# Side-chain changes in a minibinder against a Bacteroidota SRPBCC protein

The target is a ligand-binding SRPBCC domain-containing protein from Bacteroidota.

Target sequence: MTTIHLTTVIHAPIKACFDAARSVDAHLSSTSGTNEKVVAGRMTGLFEAGDVVTWEAKHLGVRQRLTVEIGRMIEPTFFEDQMLKGAFKSMRHEHHFVEENGATVMTDLFQYETPFGILGVLFDKLYLENYMRKFLQKRNLHLKHDLERA

Starting binder: QYHFDNEEDARRAMRYFAEALARFVRNGGTGFSDDLDDDDDDLSDDERELKDAARAFYAAMVSAAERRQ

Structure prediction before any mutation:
């Protein structure tokens, strides 16, 4: 089980940050270099609890699909999603939002397991965790900049 | 059949990664580049081979997910 924990300070209202984090269009615009698109499920707008979406994107040179389900949602402070199908053995992503000093502190808890036993664990420790951390950091920086320009 | 080639490719990729990692460790490989997307030309032969094997391993992960339906 690998956990990536990110904190991003965004100078924008908490509801704007929460809605951007669950926006189909914001997700597509914030994922640079992956050619990400929605291929099934919600195609536009804001995700709601119980929504299922299939993303198609290129990661580490491999085009692949990831199907996730939106779980609990507590507007405007929390929502989670989990993988139904994809390259991980398991994956869950929690999104937390707290107002602090006139800004929003967005926290991501991204948890996953790799397949293929010990080789999957070694691949993760050598390459995958750092890749996922950098990918999520870039996505969050994009989101932050878009929100701060509005 | 359809899955035969994918299973062989997955087993080959796993073996390749295990062997490349063993060589890298045996040759004192620490402080390697952990960025598979980077075109770093300063890599040693062992590092380059390990990155190639790691990319093949990841492709096997994706291929296995496609078979799980």

All structures here are computed rather than measured, as is every verdict on whether a change strengthens, weakens or maintains binding.

## 1. Val62Tyr

The Val62Tyr mutant ranks far lower than the parent, the best design so far and at this point the starting binder. In the binder's second helix, Val62 rests against the target's strand residues Val62 and Gln64. Tyrosine keeps Gln64 and reaches the target's Arg65, hydrogen bonding to its backbone, but leaves the target's valine. A compact side chain appears to suit this surface better than a long ring.

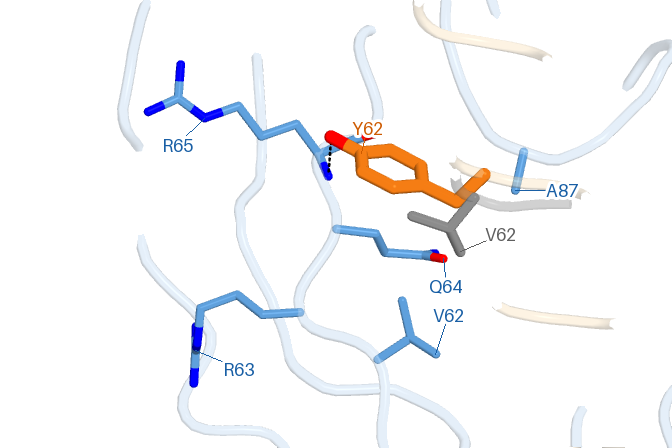
Val62Tyr beside target Val62, Gln64 and Arg65, with the old side chain gray, the new one orange and target residues blue. Throughout, dashed lines are the polar contacts of just the one model drawn; the discussion ignores those that don't recur across predictions.

## 2. Leu21Lys + Glu66Leu

With Leu21Lys + Glu66Leu, the modelled interface deteriorates. Leu21, in the binder's first helix, lies against target Leu122 and Leu126, whereas lysine retains only Leu126. Nearby contacts rearrange, and binder Phe17 loses target Phe123. In the second helix, Glu66 only grazes target Lys85, and its replacement makes no lasting contact. A charge among the leucines is the likelier cost, although the pair does not separate the two effects.

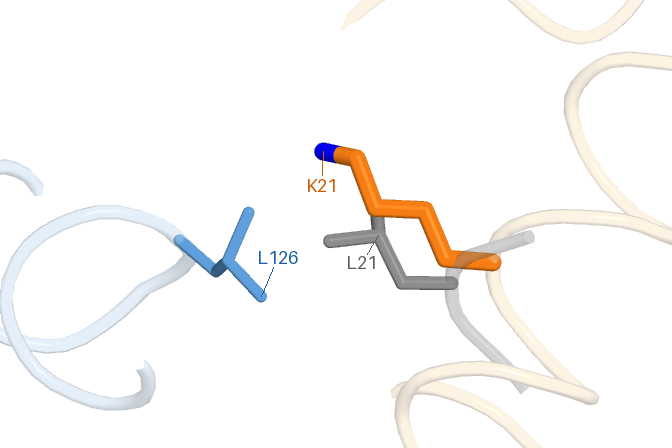
Leu21Lys near target Leu126, with the parent superimposed on the mutant's pose.

## 3. Phe32Tyr

Phe32Tyr leaves the ranking essentially unchanged, and the parent is kept. This binder loop residue covers target Leu126 and Tyr127 with either ring. The added hydroxyl forms a hydrogen bond to the backbone of Leu126, but may gain little because it must give up water to do so.

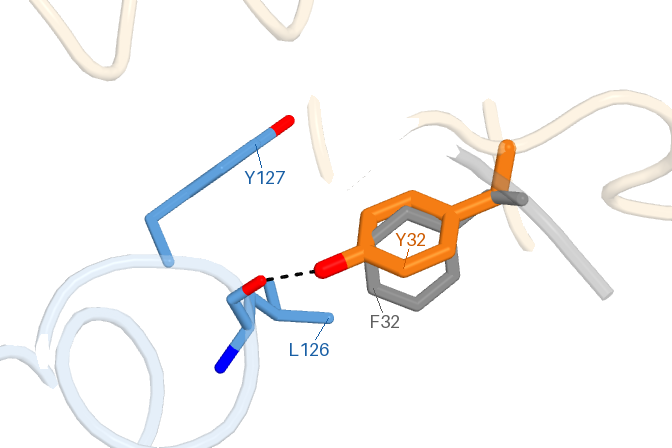
Phe32Tyr with target Leu126 and Tyr127.

## 4. Met14Val + Asp34Gln

Met14Val + Asp34Gln is computed to be neutral and is not adopted. In the first helix, Met14 spans target Phe116 and Leu119, while the shorter valine reaches only Phe116. In the loop, Asp34 both contacts and hydrogen bonds to target Asn130. Glutamine stays against Asn130 but bonds instead to the target backbone at Lys125 and Leu126. Both changes may be tolerated, or their effects may cancel.

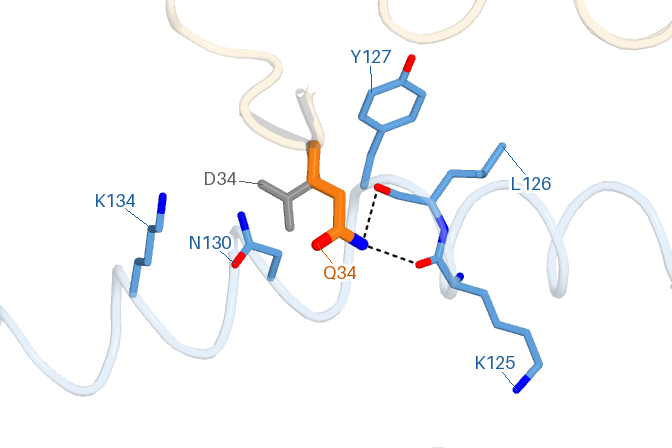
Asp34Gln among target Lys125, Leu126 and Asn130.

## 5. Ala60Leu

The Ala60Leu mutant ranks alongside the parent, which stays. Leucine turns a glancing contact between the second helix and target Phe116 into proper packing, while binder Ala18 loses target Leu119. Phe116 already meets binder Met14, Phe57, Met61 and Ala64, so further hydrophobic cover may have little to offer.

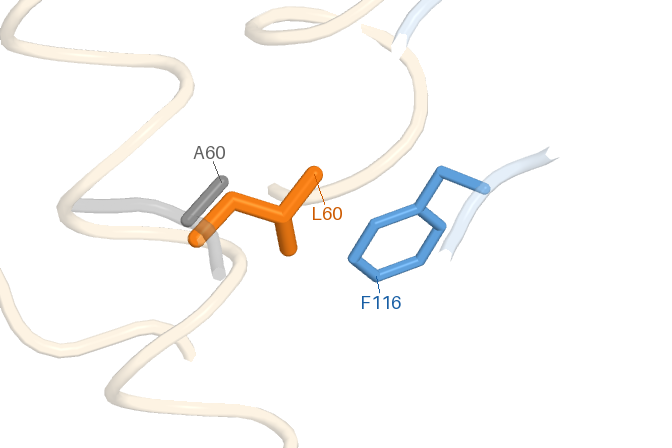
Ala60Leu next to target Phe116.

## 6. Phe17Trp + Leu21Asp

Phe17Trp + Leu21Asp is computed to be strongly unfavorable, and the mutant cannot be placed reliably on the target. In the parent, these first-helix residues together cover target Leu122, Phe123 and Leu126. Tryptophan may crowd this patch, and aspartate would be costly to bury against it. Neither can be blamed alone, though both mutants with a charge at position 21 have lost ground.

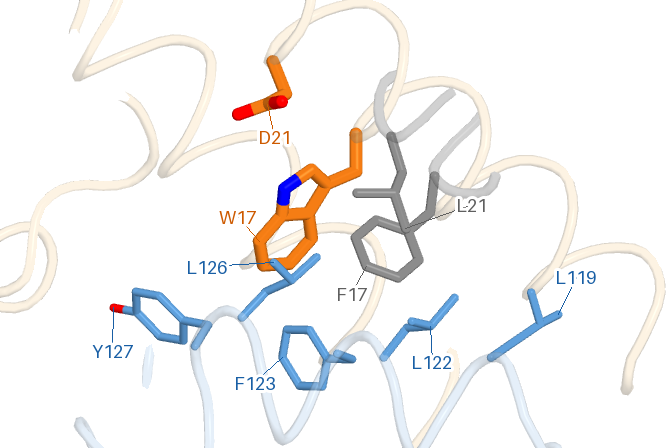
Phe17Trp + Leu21Asp with target Leu122, Phe123 and Leu126.

## 7. Ala18Lys

Ala18Lys ranks lower than the parent. The alanine's methyl group, on the first helix, sits against target Leu119. Lysine gives up that contact and merely brushes target Leu122. A long, charged side chain probably fits poorly where the binder approaches the target's leucines so closely.

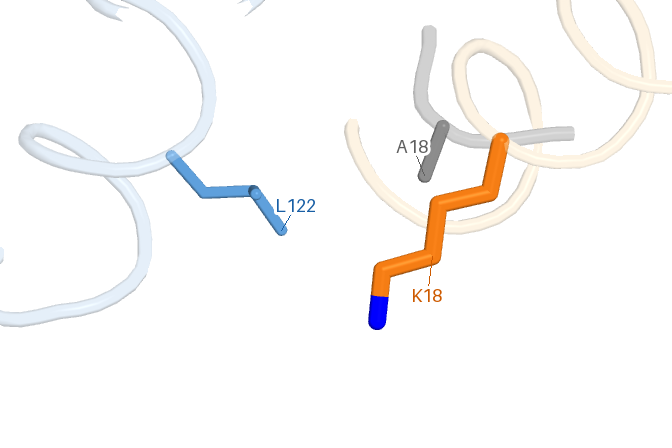
Ala18Lys near target Leu122, with the parent superimposed on the mutant's pose.

## 8. Lys51Ala + Tyr58Gln

The modelled interface deteriorates sharply with Lys51Ala + Tyr58Gln, leaving no dependable binding pose. Both residues belong to the second helix. The parent's Lys51 lies against target Tyr127. Its Tyr58 bridges target His59, Leu60, Val62 and Gln64 to the helical Phe123, and hydrogen bonds to Gln64. Glutamine can form hydrogen bonds but lacks the ring's broad surface, a plausible cost that cannot be separated here from the shortening of Lys51.

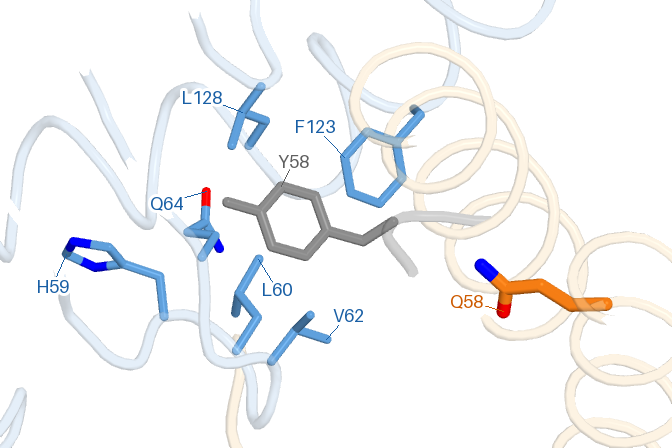
Tyr58Gln, overlaid on the parent's pose, with target His59, Leu60, Val62, Gln64 and Phe123.

## 9. Phe57Thr

Phe57Thr ranks far below the parent, with no trustworthy placement on the target. From the second helix, Phe57 nestles against target Phe116, Leu119, Gly120 and Phe123, where the glycine's lack of a side chain presumably leaves room for a ring. Threonine is too short to fill that space and is partly polar. As a lone change, it gives direct evidence that the predicted interface depends on Phe57.

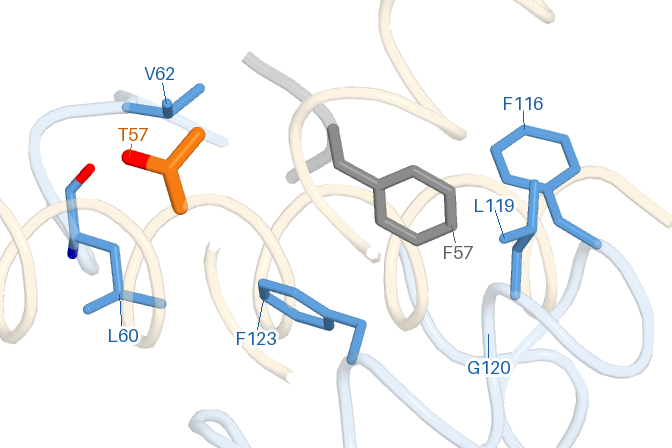
Phe57Thr, overlaid on the parent's pose, with target Phe116, Leu119, Gly120 and Phe123.

## 10. Lys51Phe + Arg68Trp

For Lys51Phe + Arg68Trp, the computed effect is highly unfavorable, and the binder's position becomes uncertain. Near the binder's C-terminus, Arg68 hydrogen bonds to the backbone of target Gly86 and Phe88, an arrangement that tryptophan is unlikely to reproduce. Phenylalanine, meanwhile, replaces the flexible lysine beside target Tyr127 with a rigid ring. Either change could be responsible.

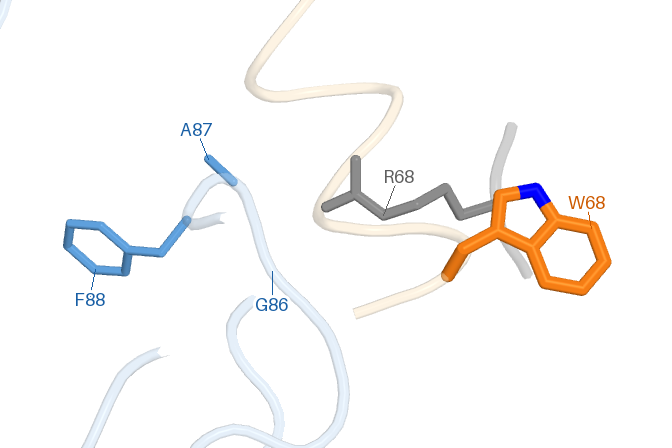
Arg68Trp, overlaid on the parent's pose, with target Gly86, Ala87 and Phe88.

## 11. Ala65Gly

With Ala65Gly the modelled interface improves, and this mutant becomes the parent. Ala65, late in the second helix, presses on target Gly86, whereas glycine only skims Lys85 and Gly86. Binder Arg68 gains a hydrogen bond to the backbone of target Ala87, while binder Tyr58 loses target His59. Although glycine usually destabilizes a helix, removing the methyl group may let this end settle better against the target loop.

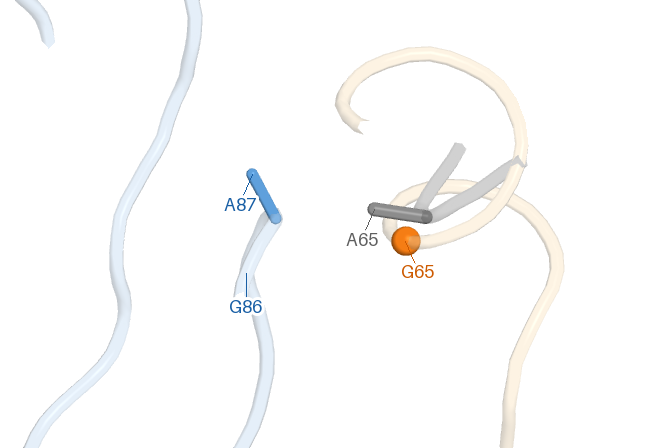
Ala65Gly beside target Gly86 and Ala87.

## 12. Met14Phe + Glu66Asp

Added to the Gly65 parent, Met14Phe + Glu66Asp makes no appreciable difference to the ranking and is set aside. Phe14 leaves target Phe116, keeps Leu119 and reaches Leu122 and Phe123. Residue 66 hydrogen bonds to target Lys85 through its own backbone, so the shorter acid serves equally well. Gains elsewhere, including binder Phe17 on target Tyr127, may be offset by losses such as binder Leu36 leaving target Leu60.

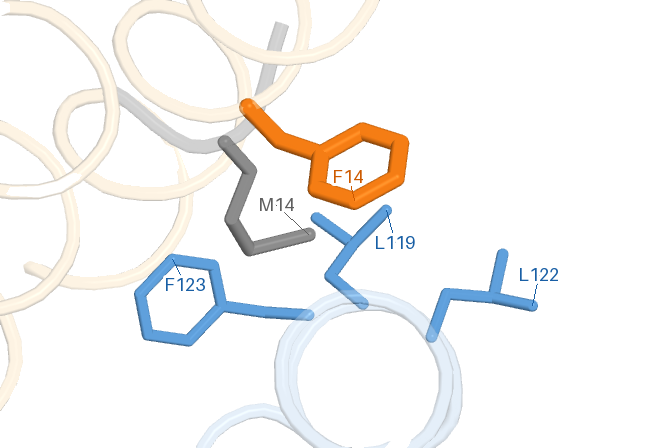
Met14Phe with target Leu119, Leu122 and Phe123, the parent superimposed on the mutant's pose.

## 13. Asp34Leu + Tyr58Gln

The Asp34Leu + Tyr58Gln mutant ranks much lower than the parent. Leu34 abandons target Asn130 for Tyr127. Gln58 still meets target Leu60 and hydrogen bonds to Gln64, but loses the tyrosine's packing against Val62, Gln64 and Phe123. The backbone bond from binder Glu66 to target Lys85 also disappears. Both mutants containing Gln58 fare very poorly, suggesting that the ring matters, though each carries another change.

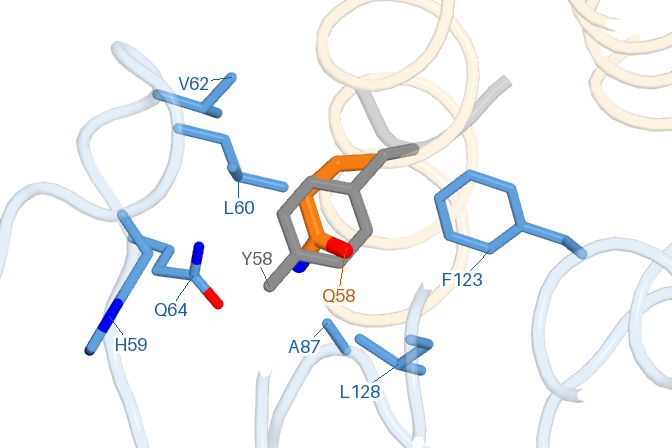
Tyr58Gln among target Leu60, Val62, Gln64 and Phe123.

## 14. Leu50Arg + Met61Glu

Leu50Arg + Met61Glu causes a severe deterioration of the modelled interface, and no credible pose emerges. In the parent's second helix, Leu50 scarcely reaches target Tyr127, but Met61 lies against target Pro115, Phe116 and Phe123. A carboxylate in these nonpolar surroundings is the more obvious liability, although Arg50 could also disturb the binder's own fold.

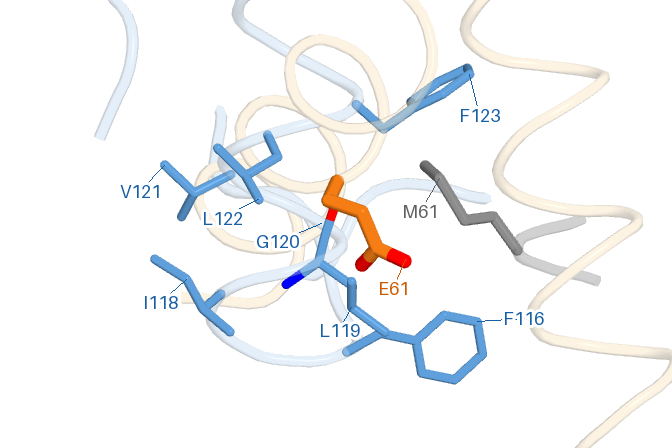
Met61Glu, overlaid on the parent's pose, with target Phe116, Leu119 and Phe123.

## 15. Met14Arg + Glu66Met

The ranking holds steady with Met14Arg + Glu66Met, so the parent remains. Arg14 keeps target Phe116 but loses Leu119, and Met66 preserves the backbone hydrogen bond to target Lys85. Elsewhere, binder Leu50, Tyr58 and Met61 pick up target Tyr127, His59 and Ala87, respectively. Position 14 seems exposed enough to accept a charge, and a bond made by the backbone at 66 needs no particular side chain.

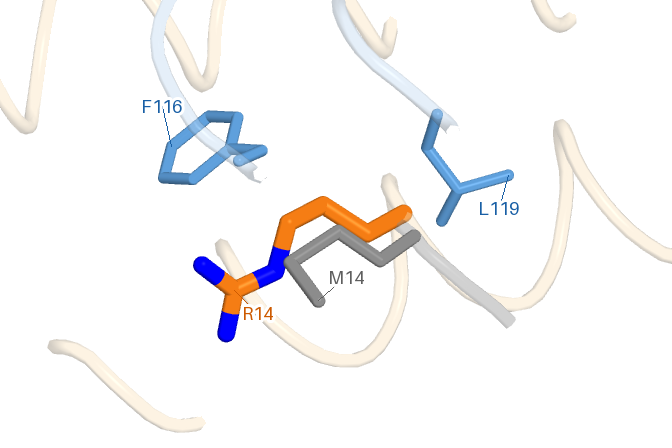
Met14Arg with target Phe116 and Leu119.

## 16. Asp34Val

Asp34Val is computed to be unfavorable. Valine loses both the packing and the hydrogen bond with target Asn130, and makes only marginal contact with Tyr127. Binder Phe32 also leaves Tyr127, and binder Arg68 loses its bond to target Ala87. Like leucine before it, valine fails to hold this part of the loop against Asn130, which may explain the decline.

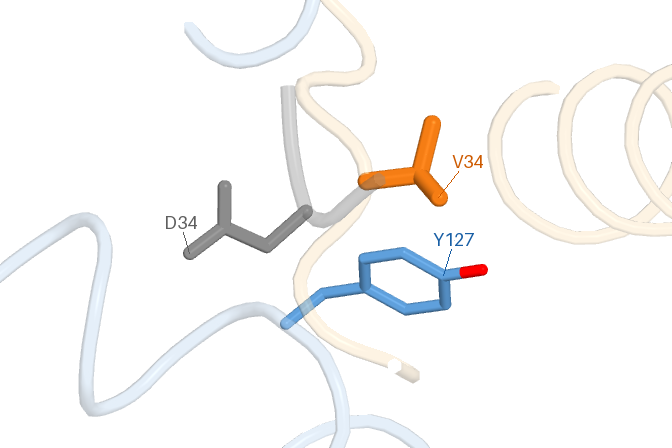
Asp34Val near target Tyr127, with the parent superimposed on the mutant's pose.

## 17. Met14Gln + Asp34Pro

Met14Gln + Asp34Pro ranks higher than the parent, and both changes are carried forward. Gln14 retains the methionine's contacts with target Phe116 and Leu119. Pro34 cannot make the aspartate's hydrogen bond but, unlike leucine or valine, stays against target Asn130. Binder Tyr58 regains target His59, while the bond from binder Arg68 to target Ala87 is lost. These contacts do not readily explain the gain. Proline may stiffen the loop in a suitable shape, but neither change is tested alone.

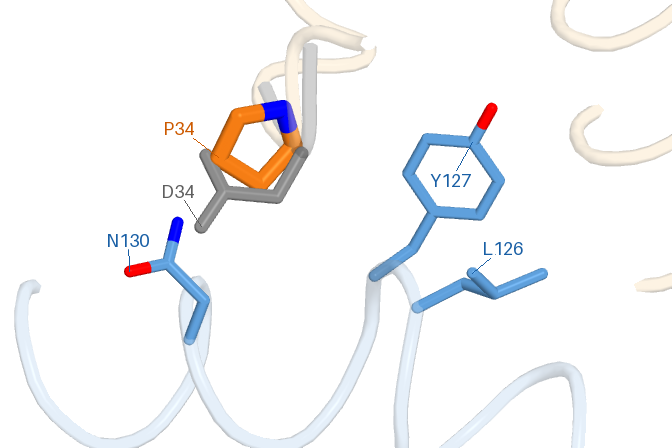
Asp34Pro with target Leu126, Tyr127 and Asn130.

## The resulting design and the target's preferences

The best design carries Met14Gln + Asp34Pro + Ala65Gly. It ranks far higher than the starting binder, and its interface is predicted with confidence.

Final binder: QYHFDNEEDARRAQRYFAEALARFVRNGGTGFSPDLDDDDDDLSDDERELKDAARAFYAAMVSAGERRQ

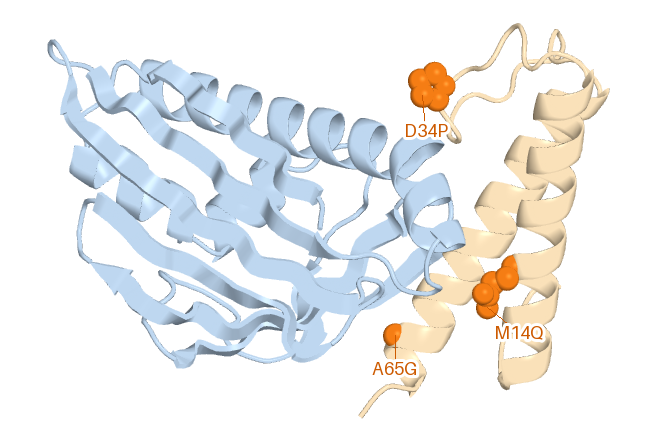
The final complex, with the target pale blue, the binder pale orange and the changes Met14Gln, Asp34Pro and Ala65Gly marked by orange spheres.

The predictions favor a binder that covers the target's hydrophobic stretch from Phe116 to Tyr127 with well-fitted nonpolar side chains. The clearest preference is for a large ring at binder position 57. Paired changes suggest keeping Tyr58 as a bridge to the target's strands, with Phe17, Leu21 and Met61 alongside. In the binder loop, phenylalanine or tyrosine serves at 32, and Leu36 contacts target Leu60, Phe123 and Tyr127.

Compact residues are favored where the two proteins approach closely: alanine at binder position 18, valine at 62 and glycine at 65. Position 34 does best with a residue that stays against target Asn130, as proline, aspartate and glutamine do. Lys51 and the backbone-binding Arg68 are worth retaining, although neither is changed alone. The final model also contains a salt bridge from binder Asp35 to target Lys134, whose contribution is untested. Positions 14 and 66 appear to accept varied chemistry.

The predictions argue against charges at binder positions 18, 21 and 61, smaller polar replacements for the rings at 57 and 58, a bulky ring at 62, and valine or leucine at 34. An added hydrogen bond or hydrophobic contact does not by itself ensure stronger predicted binding.